# Editing a minibinder against a Bacteroidota protein-glutamate methylesterase

Target, protein-glutamate methylesterase: MKNSSKTDKSEKKSRIVVIGTSAGGVSALKKLIGQLPKAFPLPVMVVRHISPDATGNVLLDELNKLDTLKCQHAKSGNNLKPANLYLAPSDHHLLIGEDLKMLVTKGAHENRSRPAIDPLFRSAAVAYGSGVIGILLTGYLDDGTSGMHAIKTCGGICIVQDPNEAEYPDMPR

Starting binder: MRLVEIPPRPLFERRVGNLLVRIFETNDGGYALLVIARDERNNALIVARDLDAAVARIRDPEARRQVRRVVEEYRRRRRR

In silico complex, binder last:
């Protein structure tokens, strides 16, 4: 019994991509998603800082035009599927539950933001352990640092955008 | 767009006041500076080729001074 549980865990849901970005990181996000192969084999979850008054529909439309992933707002209770991108809705946090399903909540602001990157990254580290690939675009964000630390502690892969390549982005450096 | 991986182990780490500071060498030969504050304020994860430039991006002056002391300690231990 214990052996089958261990084998099942190692085969199932081995990797997930979680991406955090500031409001100014949309261009980098579009470049990253546009470079993925068709039928990219992993689910992708995204938190982008966004005003509670905005919907994020423009971003989803632009990402869908890239024709690499099926991009949609995350919904509580839904499973994560390969080649799908799930965007945190405005004014909500996006998490991964221990049942490996998405949770969309109106919990308190974290890091002065909702959605915030840290709740997604921390919950992913708990749920997927070393299977997490964490990507922070715009690599000086307060939000996302604690979550990235959790991913690294659990053995995940931690990737950060180099601001020296940020001649176009949200640069006051 | 340039993405860098932060390796599993830091080159150096130190607790200073409320902060845990870790210095990593990134896969492109630069640095990542990870700052975790106990109060969850002043957290920072900064990638730069130069540690002085990374420290300068820390917004809070007290945190910046504390992290600069860690960087200087790291350099003293590496000056040989």
């Amino acid at each position: 019994m214990k052996n089958s549980s261990k084998t099942d865990k190692s085969e199932k849901k081995s990797r997930i991509v979680v991406i955090g970005t500031s409001a100014g990181g949309v261009s980098a996000l579009k470049k990253l998603i546009g470079q993925l192969p068709k039928a990219f084999p992993l689910p992708v979850m995204v938190v982008r800082h966004i005003s509670p008054d905005a919907t994020g529909n423009v971003l989803l439309d632009e990402l869908n035009k890239l024709d690499t992933l099926k991009c949609q707002h995350a919904k509580s209770g839904n499973n994560l599927k390969p080649a799908n991108l799930y965007l945190a809705p405005s004014d909500h946090h996006l998490l991964i539950g221990e049942d490996l399903k998405m949770l969309v909540t109106k919990g308190a602001h974290e890091n002065r933001s909702r959605p915030a990157i840290d709740p997604l990254f921390r919950s992913a580290a708990v749920a997927y352990g070393s299977g997490v690939i964490g990507i922070l675009l715009t690599g000086y964000l307060d939000d996302g640092t604690s979550g990235m630390h959790a991913i690294k502690t659990c053995g995940g892969i931690c990737i950060v955008q180099d601001p020296n390549e940020a001649e176009y982005p949200d640069m006051p450096r | 767009m340039r993405l860098v991986e932060i390796p599993p182990r830091p080159l150096f780490e130190r607790r200073v006041g409320n902060l845990l500071v870790r210095i990593f060498e990134t896969n492109d030969g630069g640095y990542a500076l990870l700052v975790i504050a106990r109060d969850e304020r002043n957290n920072a994860l900064i990638v730069a080729r130069d540690l002085d430039a990374a420290v300068a991006r820390i917004r809070d002056p007290e945190a910046r001074r504390q992290v600069r002391r860690v960087v200087e300690e790291y350099r003293r231990r590496r000056r040989r």

All structures and binding outcomes were predicted from modelled interfaces, not measured.

## Variant 1: p.Glu5Ala + p.Ile36Glu

With p.Glu5Ala + p.Ile36Glu, predicted binding fell far below that of the reference, the best design so far and here the starting binder. In binder strand 4, Ile36 had rested against target Thr145 and His149. Glu36 hydrogen-bonded to the histidine but lost the threonine, and binder Val4 lost its packing against target Val160. Partly burying a charge may have been costly, although the edit at the lightly engaged position 5 could have contributed.

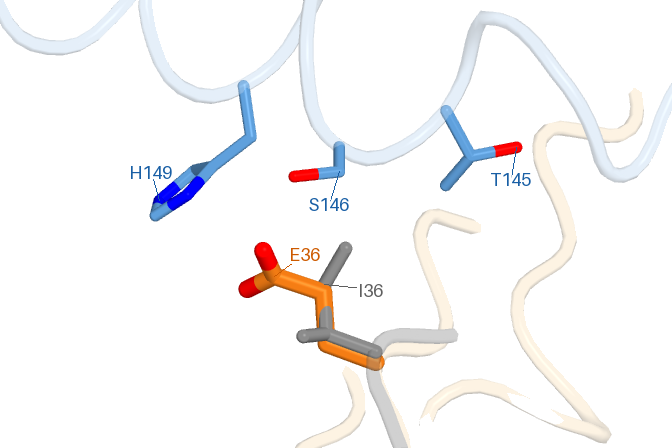
Binder edit p.Ile36Glu beside target Thr145, Ser146 and His149, with the old side chain gray, the new one orange and target residues blue. In every panel, a dashed line is a polar contact in that particular model; a bond that most other predictions lack is treated as absent in the text.

## Variant 2: p.Leu34Met + p.Ile36Leu

Against the target, p.Leu34Met + p.Ile36Leu was predicted to perform better than the reference, and both edits were carried forward. These strand 4 residues kept their partners: target His149 for Met34, and target Thr145 and His149 for Leu36. Elsewhere, binder Glu5 gained contact with target Ile157, and binder Asp28 moved away from the like-charged target Asp162. Reshaping the two side chains while keeping them nonpolar may have improved the fit.

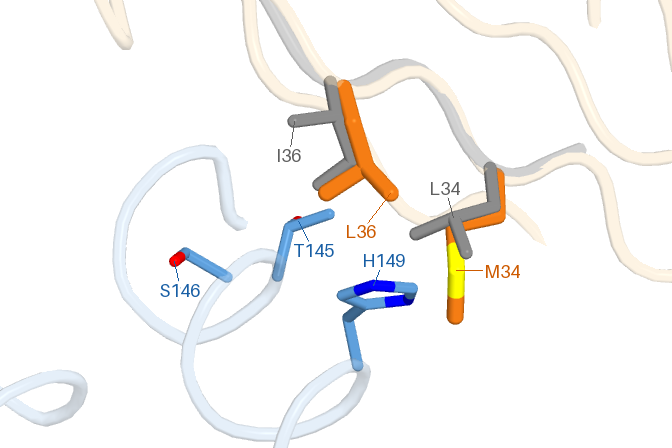
Binder edits p.Leu34Met + p.Ile36Leu beside target Thr145, Ser146 and His149.

## Variant 3: p.Glu40Ser + p.Ala44Gly

Relative to the reference, p.Glu40Ser + p.Ala44Gly was expected to bind about equally well, and it was not retained. Serine removed a binder loop charge near target Asp118, while glycine in strand 5 gave up alanine's packing against target Tyr140. Either both changes mattered little, or reduced repulsion offset the lost contact.

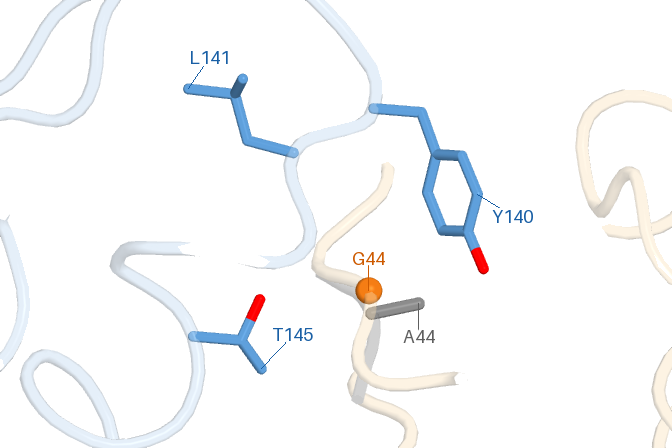
Binder edit p.Ala44Gly with target Tyr140, Leu141 and Thr145.

## Variant 4: p.Glu40Ser + p.Val47Glu

Predicted binding dropped sharply with p.Glu40Ser + p.Val47Glu. In binder strand 5, Val47 had lain against target Val160 and Asp162. Glu47 still reached the valine but brought a negative charge close to the aspartate, and the backbone hydrogen bond from binder Leu45 to target Thr145 disappeared. Since Ser40 had been tolerated in variant 3, repulsion at position 47 was the likelier cause.

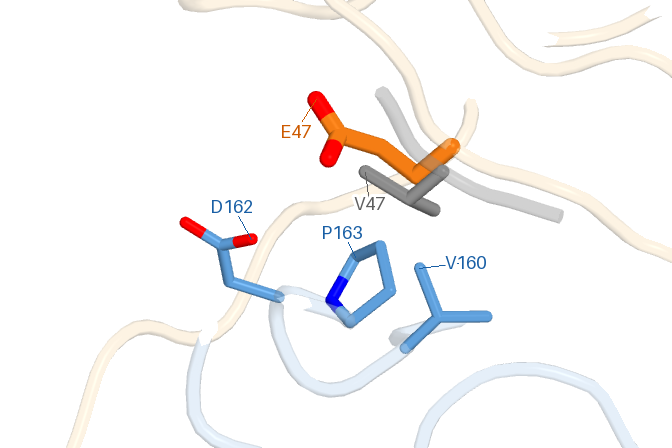
Binder edit p.Val47Glu with target Val160, Asp162 and Pro163.

## Variant 5: p.Leu36Ala + p.Arg49Tyr

In the model, p.Leu36Ala + p.Arg49Tyr performed far worse than the reference, and the binder could not be placed reliably. Binder Leu36 had covered target Thr145 and His149, whereas loop residue Arg49 had no consistent partner. Alanine was plausibly too short to cover that helical surface, although its effect was not isolated.

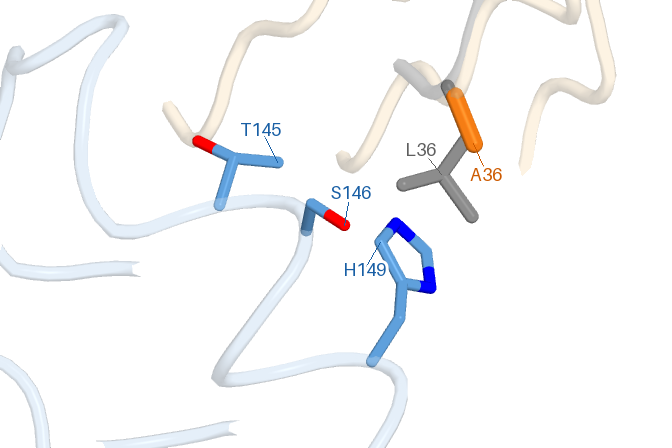
Binder edit p.Leu36Ala with target Thr145, Ser146 and His149.

## Variant 6: p.Val4Trp + p.Ala44Ser

Compared with the reference, p.Val4Trp + p.Ala44Ser was predicted to bind less well. In binder strand 1, Trp4 preserved the backbone hydrogen bond with target Val160, but its packing moved from that residue to target Asp162 and Pro163. Binder Leu45 also lost contact with target Val160, and Ser44 only grazed target Tyr140. The bulky indole may have disturbed the close fit around the target valine.

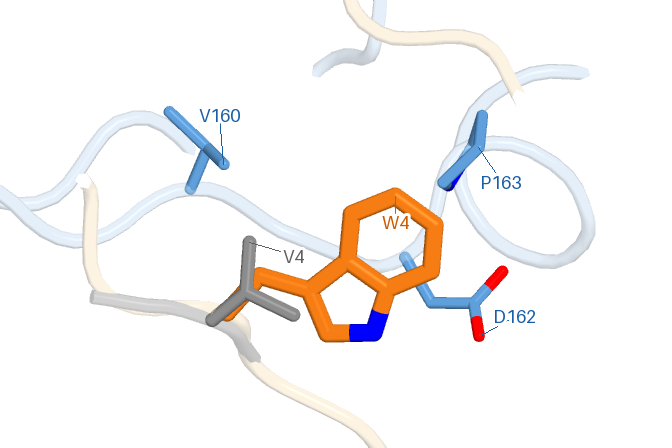
Binder edit p.Val4Trp with target Val160, Asp162 and Pro163.

## Variant 7: p.Met1Tyr + p.Leu45Arg

With p.Met1Tyr + p.Leu45Arg, computed binding fell steeply, and no dependable bound arrangement emerged. Binder Met1 had nestled among target Ala28, Lys31, Leu32 and Gln161, while Leu45 in strand 5 had contacted target Thr145, Met148 and Val160. A rigid ring at the first site or a charge at the largely nonpolar second site could each have been disruptive.

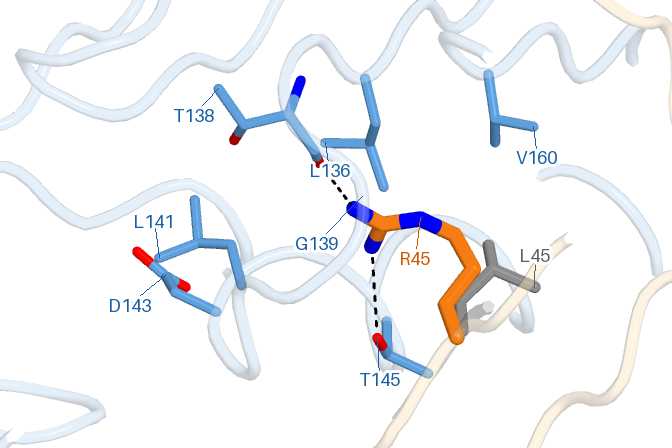
Binder edit p.Leu45Arg with target residues including Leu136, Thr145 and Val160.

## Variant 8: p.Glu40Phe + p.Leu45Glu

The p.Glu40Phe + p.Leu45Glu variant was predicted to perform much worse than the reference. Binder Phe40 gained contact with target Ser146, and Glu45 formed a salt bridge with target Lys152. However, position 45 lost target Thr145 and Met148, and the backbones of binder Ile6 and Pro7 lost their hydrogen bonds to that same lysine. The salt bridge apparently could not repay these losses.

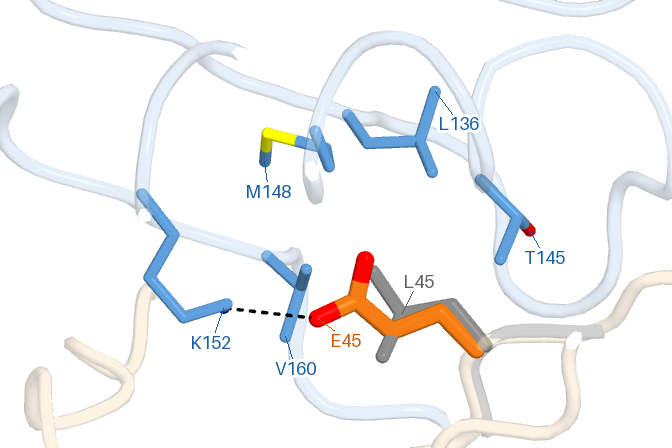
Binder edit p.Leu45Glu with target Thr145, Met148, Lys152 and Val160.

## Variant 9: p.Glu5Asp + p.Arg49Ile

Relative to the reference, p.Glu5Asp + p.Arg49Ile was expected to bind far more weakly. In binder strand 1, Glu5 had leaned on target Ile157, which the shorter aspartate scarcely reached. Position 49 had no lasting target contact before or after. These small differences did not explain so large a decline.

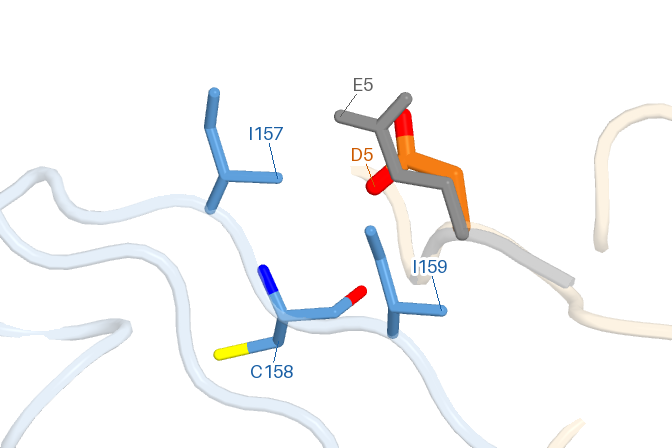
Binder edit p.Glu5Asp with target Ile157, Cys158 and Ile159.

## Variant 10: p.Leu3Thr + p.Leu45Met

Modelled binding went down substantially with p.Leu3Thr + p.Leu45Met. In binder strand 1, Thr3 kept target Ile159 and Gln161 and added Val160, but offered less nonpolar surface than leucine. Met45 retained target Thr145 and Met148 while losing Val160, and binder Asp28 again approached target Asp162. Poorer hydrophobic packing at either edited position may have been responsible.

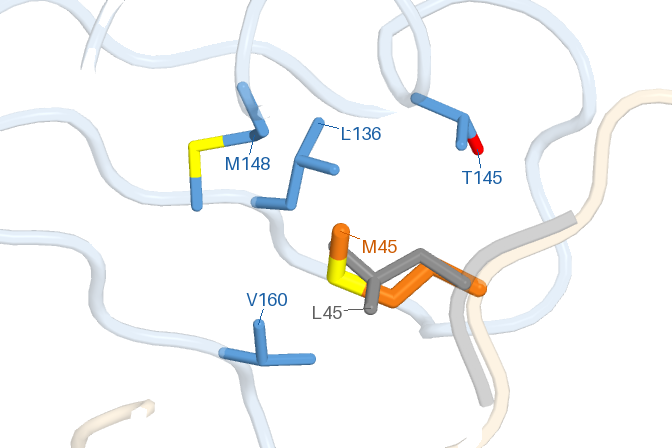
Binder edit p.Leu45Met with target Leu136, Thr145, Met148 and Val160.

## Variant 11: p.Val4Ser + p.Pro8Trp

Against the target, p.Val4Ser + p.Pro8Trp fared far worse than the reference in prediction, leaving the binder's placement uncertain. Binder Val4 had met target Val160 through both backbone and side chain, while loop residue Pro8 had only brushed target Lys152. Serine favors strands less than valine and may have loosened the pairing, though tryptophan could also have upset the loop.

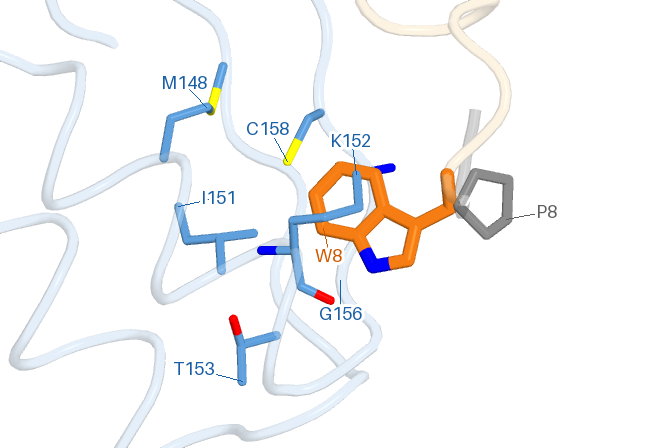
Binder edit p.Pro8Trp, overlaid on the reference pose, with target Met148, Lys152 and Cys158.

## Variant 12: p.Pro7Ser + p.Arg79Gly

Compared with the reference, p.Pro7Ser + p.Arg79Gly was predicted to bind better, and it became the new reference. Binder loop residue Ser7 kept the backbone hydrogen bond to target Lys152, and position 79 in helix 2 remained without a stable partner. Binder Arg22 gained packing against target His149, but binder Ile6 lost its packing against the lysine and binder Asp28 neared target Asp162. These mixed changes offered no clear explanation.

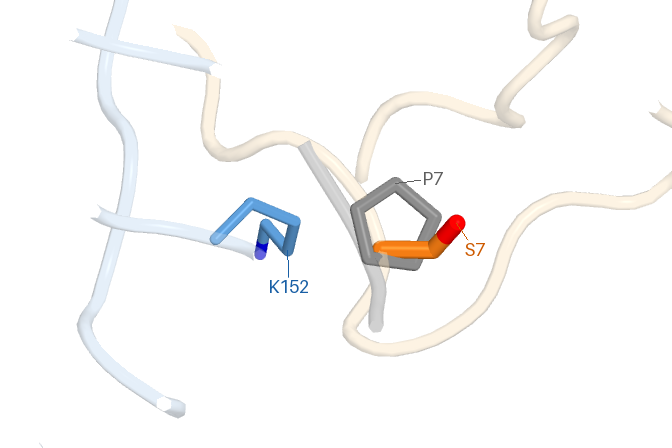
Binder edit p.Pro7Ser beside target Lys152.

## Variant 13: p.Leu3Ile + p.Val4Arg + p.Arg22Ile

With p.Leu3Ile + p.Val4Arg + p.Arg22Ile, predicted binding declined greatly. The binder shifted, and its position 3 lost target Ile159 and Gln161, position 4 lost its backbone pairing with target Val160, and position 22 in strand 3 lost target His149. The salt bridge between binder Arg2 and target Asp162 also broke. Arg4 may have suited the nonpolar strand surface poorly, and Ile22 could not supply a side-chain hydrogen bond.

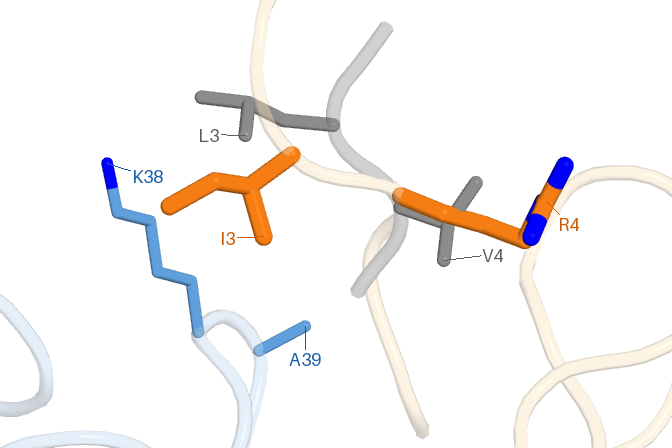
Binder edits p.Leu3Ile + p.Val4Arg, with the reference overlaid on the variant's pose, and target Lys38 and Ala39.

## Variant 14: p.Val4Arg + p.Pro8Asp + p.Arg22Ile

The p.Val4Arg + p.Pro8Asp + p.Arg22Ile variant was computed to perform far below the reference, with no trustworthy docked structure. Binder Val4 and Arg22 had hydrogen-bonded to target Val160 and His149, respectively, whereas Pro8 was peripheral. The two edits shared with variant 13 were the likeliest cause, but their effects could not be separated.

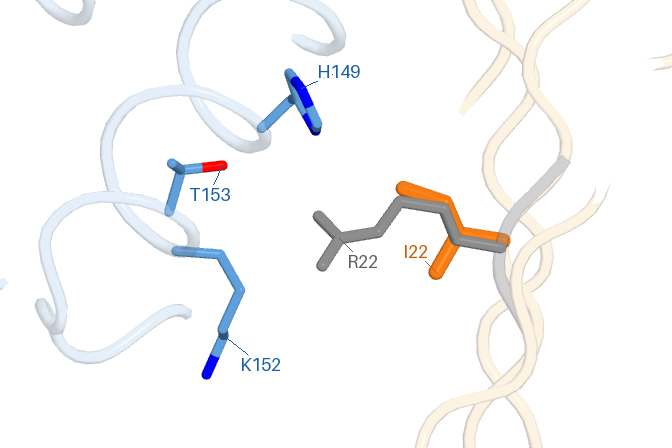
Binder edit p.Arg22Ile, overlaid on the reference pose, with target His149, Lys152 and Thr153.

## Variant 15: p.Met1Glu + p.Met34Tyr

Relative to the reference, p.Met1Glu + p.Met34Tyr was expected to bind much less well. Binder Glu1 gave up methionine's packing, including that against target Ala28 and Leu32, and neighboring Arg2 lost its salt bridge to target Asp162. Tyr34 kept target His149 but lost Met148, while binder Leu36 lost target Thr145. Glutamate probably suited a nonpolar site with acidic neighbors poorly, and the tyrosine may have added to the cost.

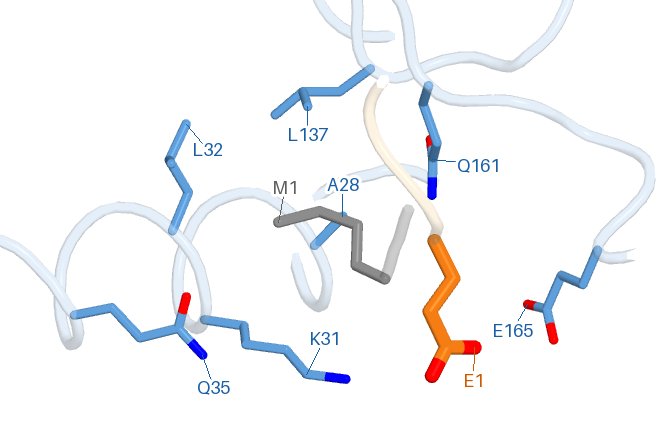
Binder edit p.Met1Glu with target Ala28, Lys31, Leu32, Gln161 and Glu165.

## Variant 16: p.Leu3Trp + p.Ala44His

Predicted binding went down with p.Leu3Trp + p.Ala44His. Binder Trp3 kept target Ile159 and Gln161 and also reached Leu32, Ile135 and Leu137. His44, like alanine, only skimmed target Thr145, and binder Arg59 gained a salt bridge with target Asp142. The contacts did not account for the decline: touching more residues did not guarantee a better design.

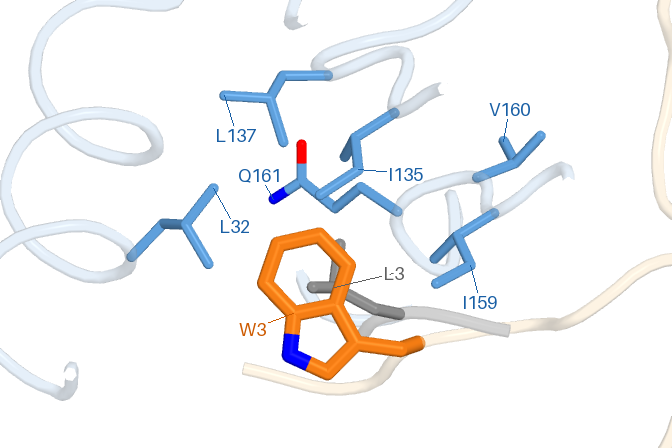
Binder edit p.Leu3Trp with target Leu32, Ile135, Leu137, Ile159 and Gln161.

## Variant 17: p.Leu36Ile + p.Arg59Asn

In the model, p.Leu36Ile + p.Arg59Asn performed on par with the reference, which stayed unchanged. Binder Ile36 held target Thr145 and His149 but lost Ser146, and loop residue 59 lost a glancing contact with target Tyr140. Position 36 therefore seemed to accept either branched nonpolar isomer.

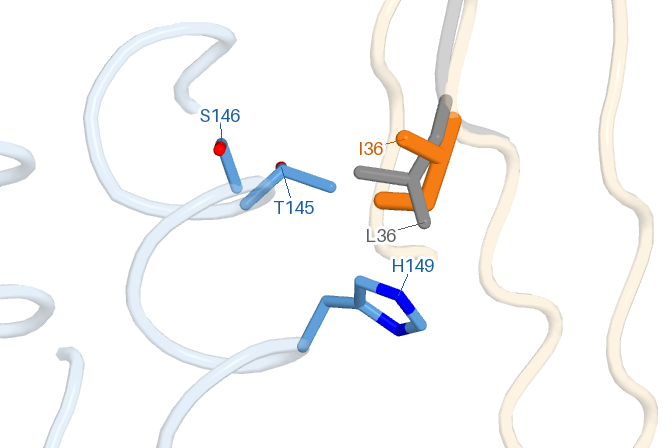
Binder edit p.Leu36Ile with target Thr145, Ser146 and His149.

## Variant 18: p.Ile6Leu + p.Val47Pro + p.Ile58Val

Compared with the reference, p.Ile6Leu + p.Val47Pro + p.Ile58Val was predicted to bind better, and all three edits were kept. Binder Pro47 extended its packing from target Val160 to Asp162 and Pro163, without the charge that glutamate had brought. Loop residue Leu6 stayed paired with target Cys158 but lost target Lys152 and Val160, while binder Glu5 gained target Ile159. Position 58 had no regular partner in either form. Proline's broader contact may have helped, although no variant isolated it.

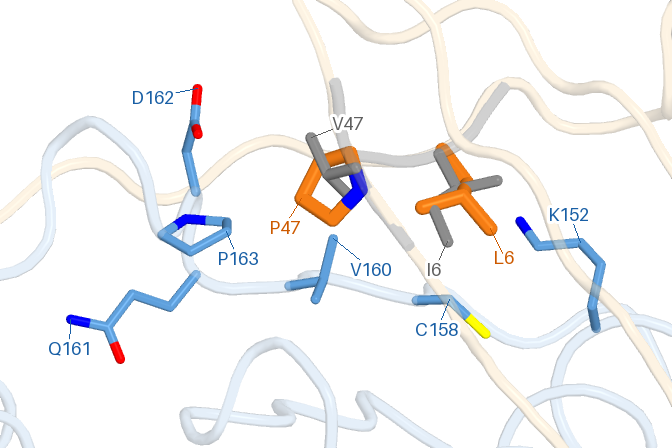
Binder edits p.Ile6Leu + p.Val47Pro with target Lys152, Cys158, Val160, Asp162 and Pro163.

## The final design and what the target wants

Variant 18 was the best overall, with predicted binding far better than at the start. It carried p.Ile6Leu + p.Pro7Ser + p.Leu34Met + p.Ile36Leu + p.Val47Pro + p.Ile58Val + p.Arg79Gly.

Final binder: MRLVELSPRPLFERRVGNLLVRIFETNDGGYALMVLARDERNNALIPARDLDAAVARVRDPEARRQVRRVVEEYRRRRGR

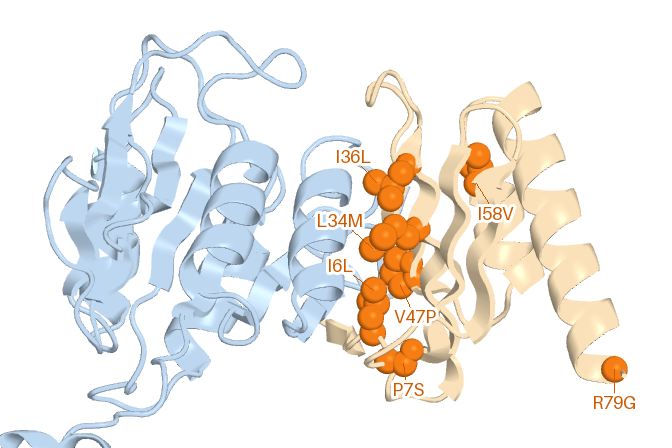
The final complex, with the target pale blue, the binder pale orange and side chains that differ from the start as orange spheres.

The predictions favored a binder whose residues 2, 4 and 6 paired backbone to backbone with target Asp162, Val160 and Cys158. Along this segment they preferred moderately sized nonpolar side chains: Met1, Leu3, Val4 and leucine or isoleucine at 6. Binder Glu5 added contact with target Ile157 and Ile159.

Over the target helix bearing Thr145, Met148 and His149, they favored binder Met34, leucine or isoleucine at 36, and a hydrogen-bonding Arg22. Binder Leu45 bridged that helix and target Val160, with a compact, uncharged residue at 47 beside target Asp162.

Because edits always came in combination, these preferences remained inferences. The predictions argued against charges at binder positions 1, 4, 36, 45 and 47, tryptophan or small polar residues at 3 and 4, alanine at 36, and trading away Leu45's packing for a salt bridge.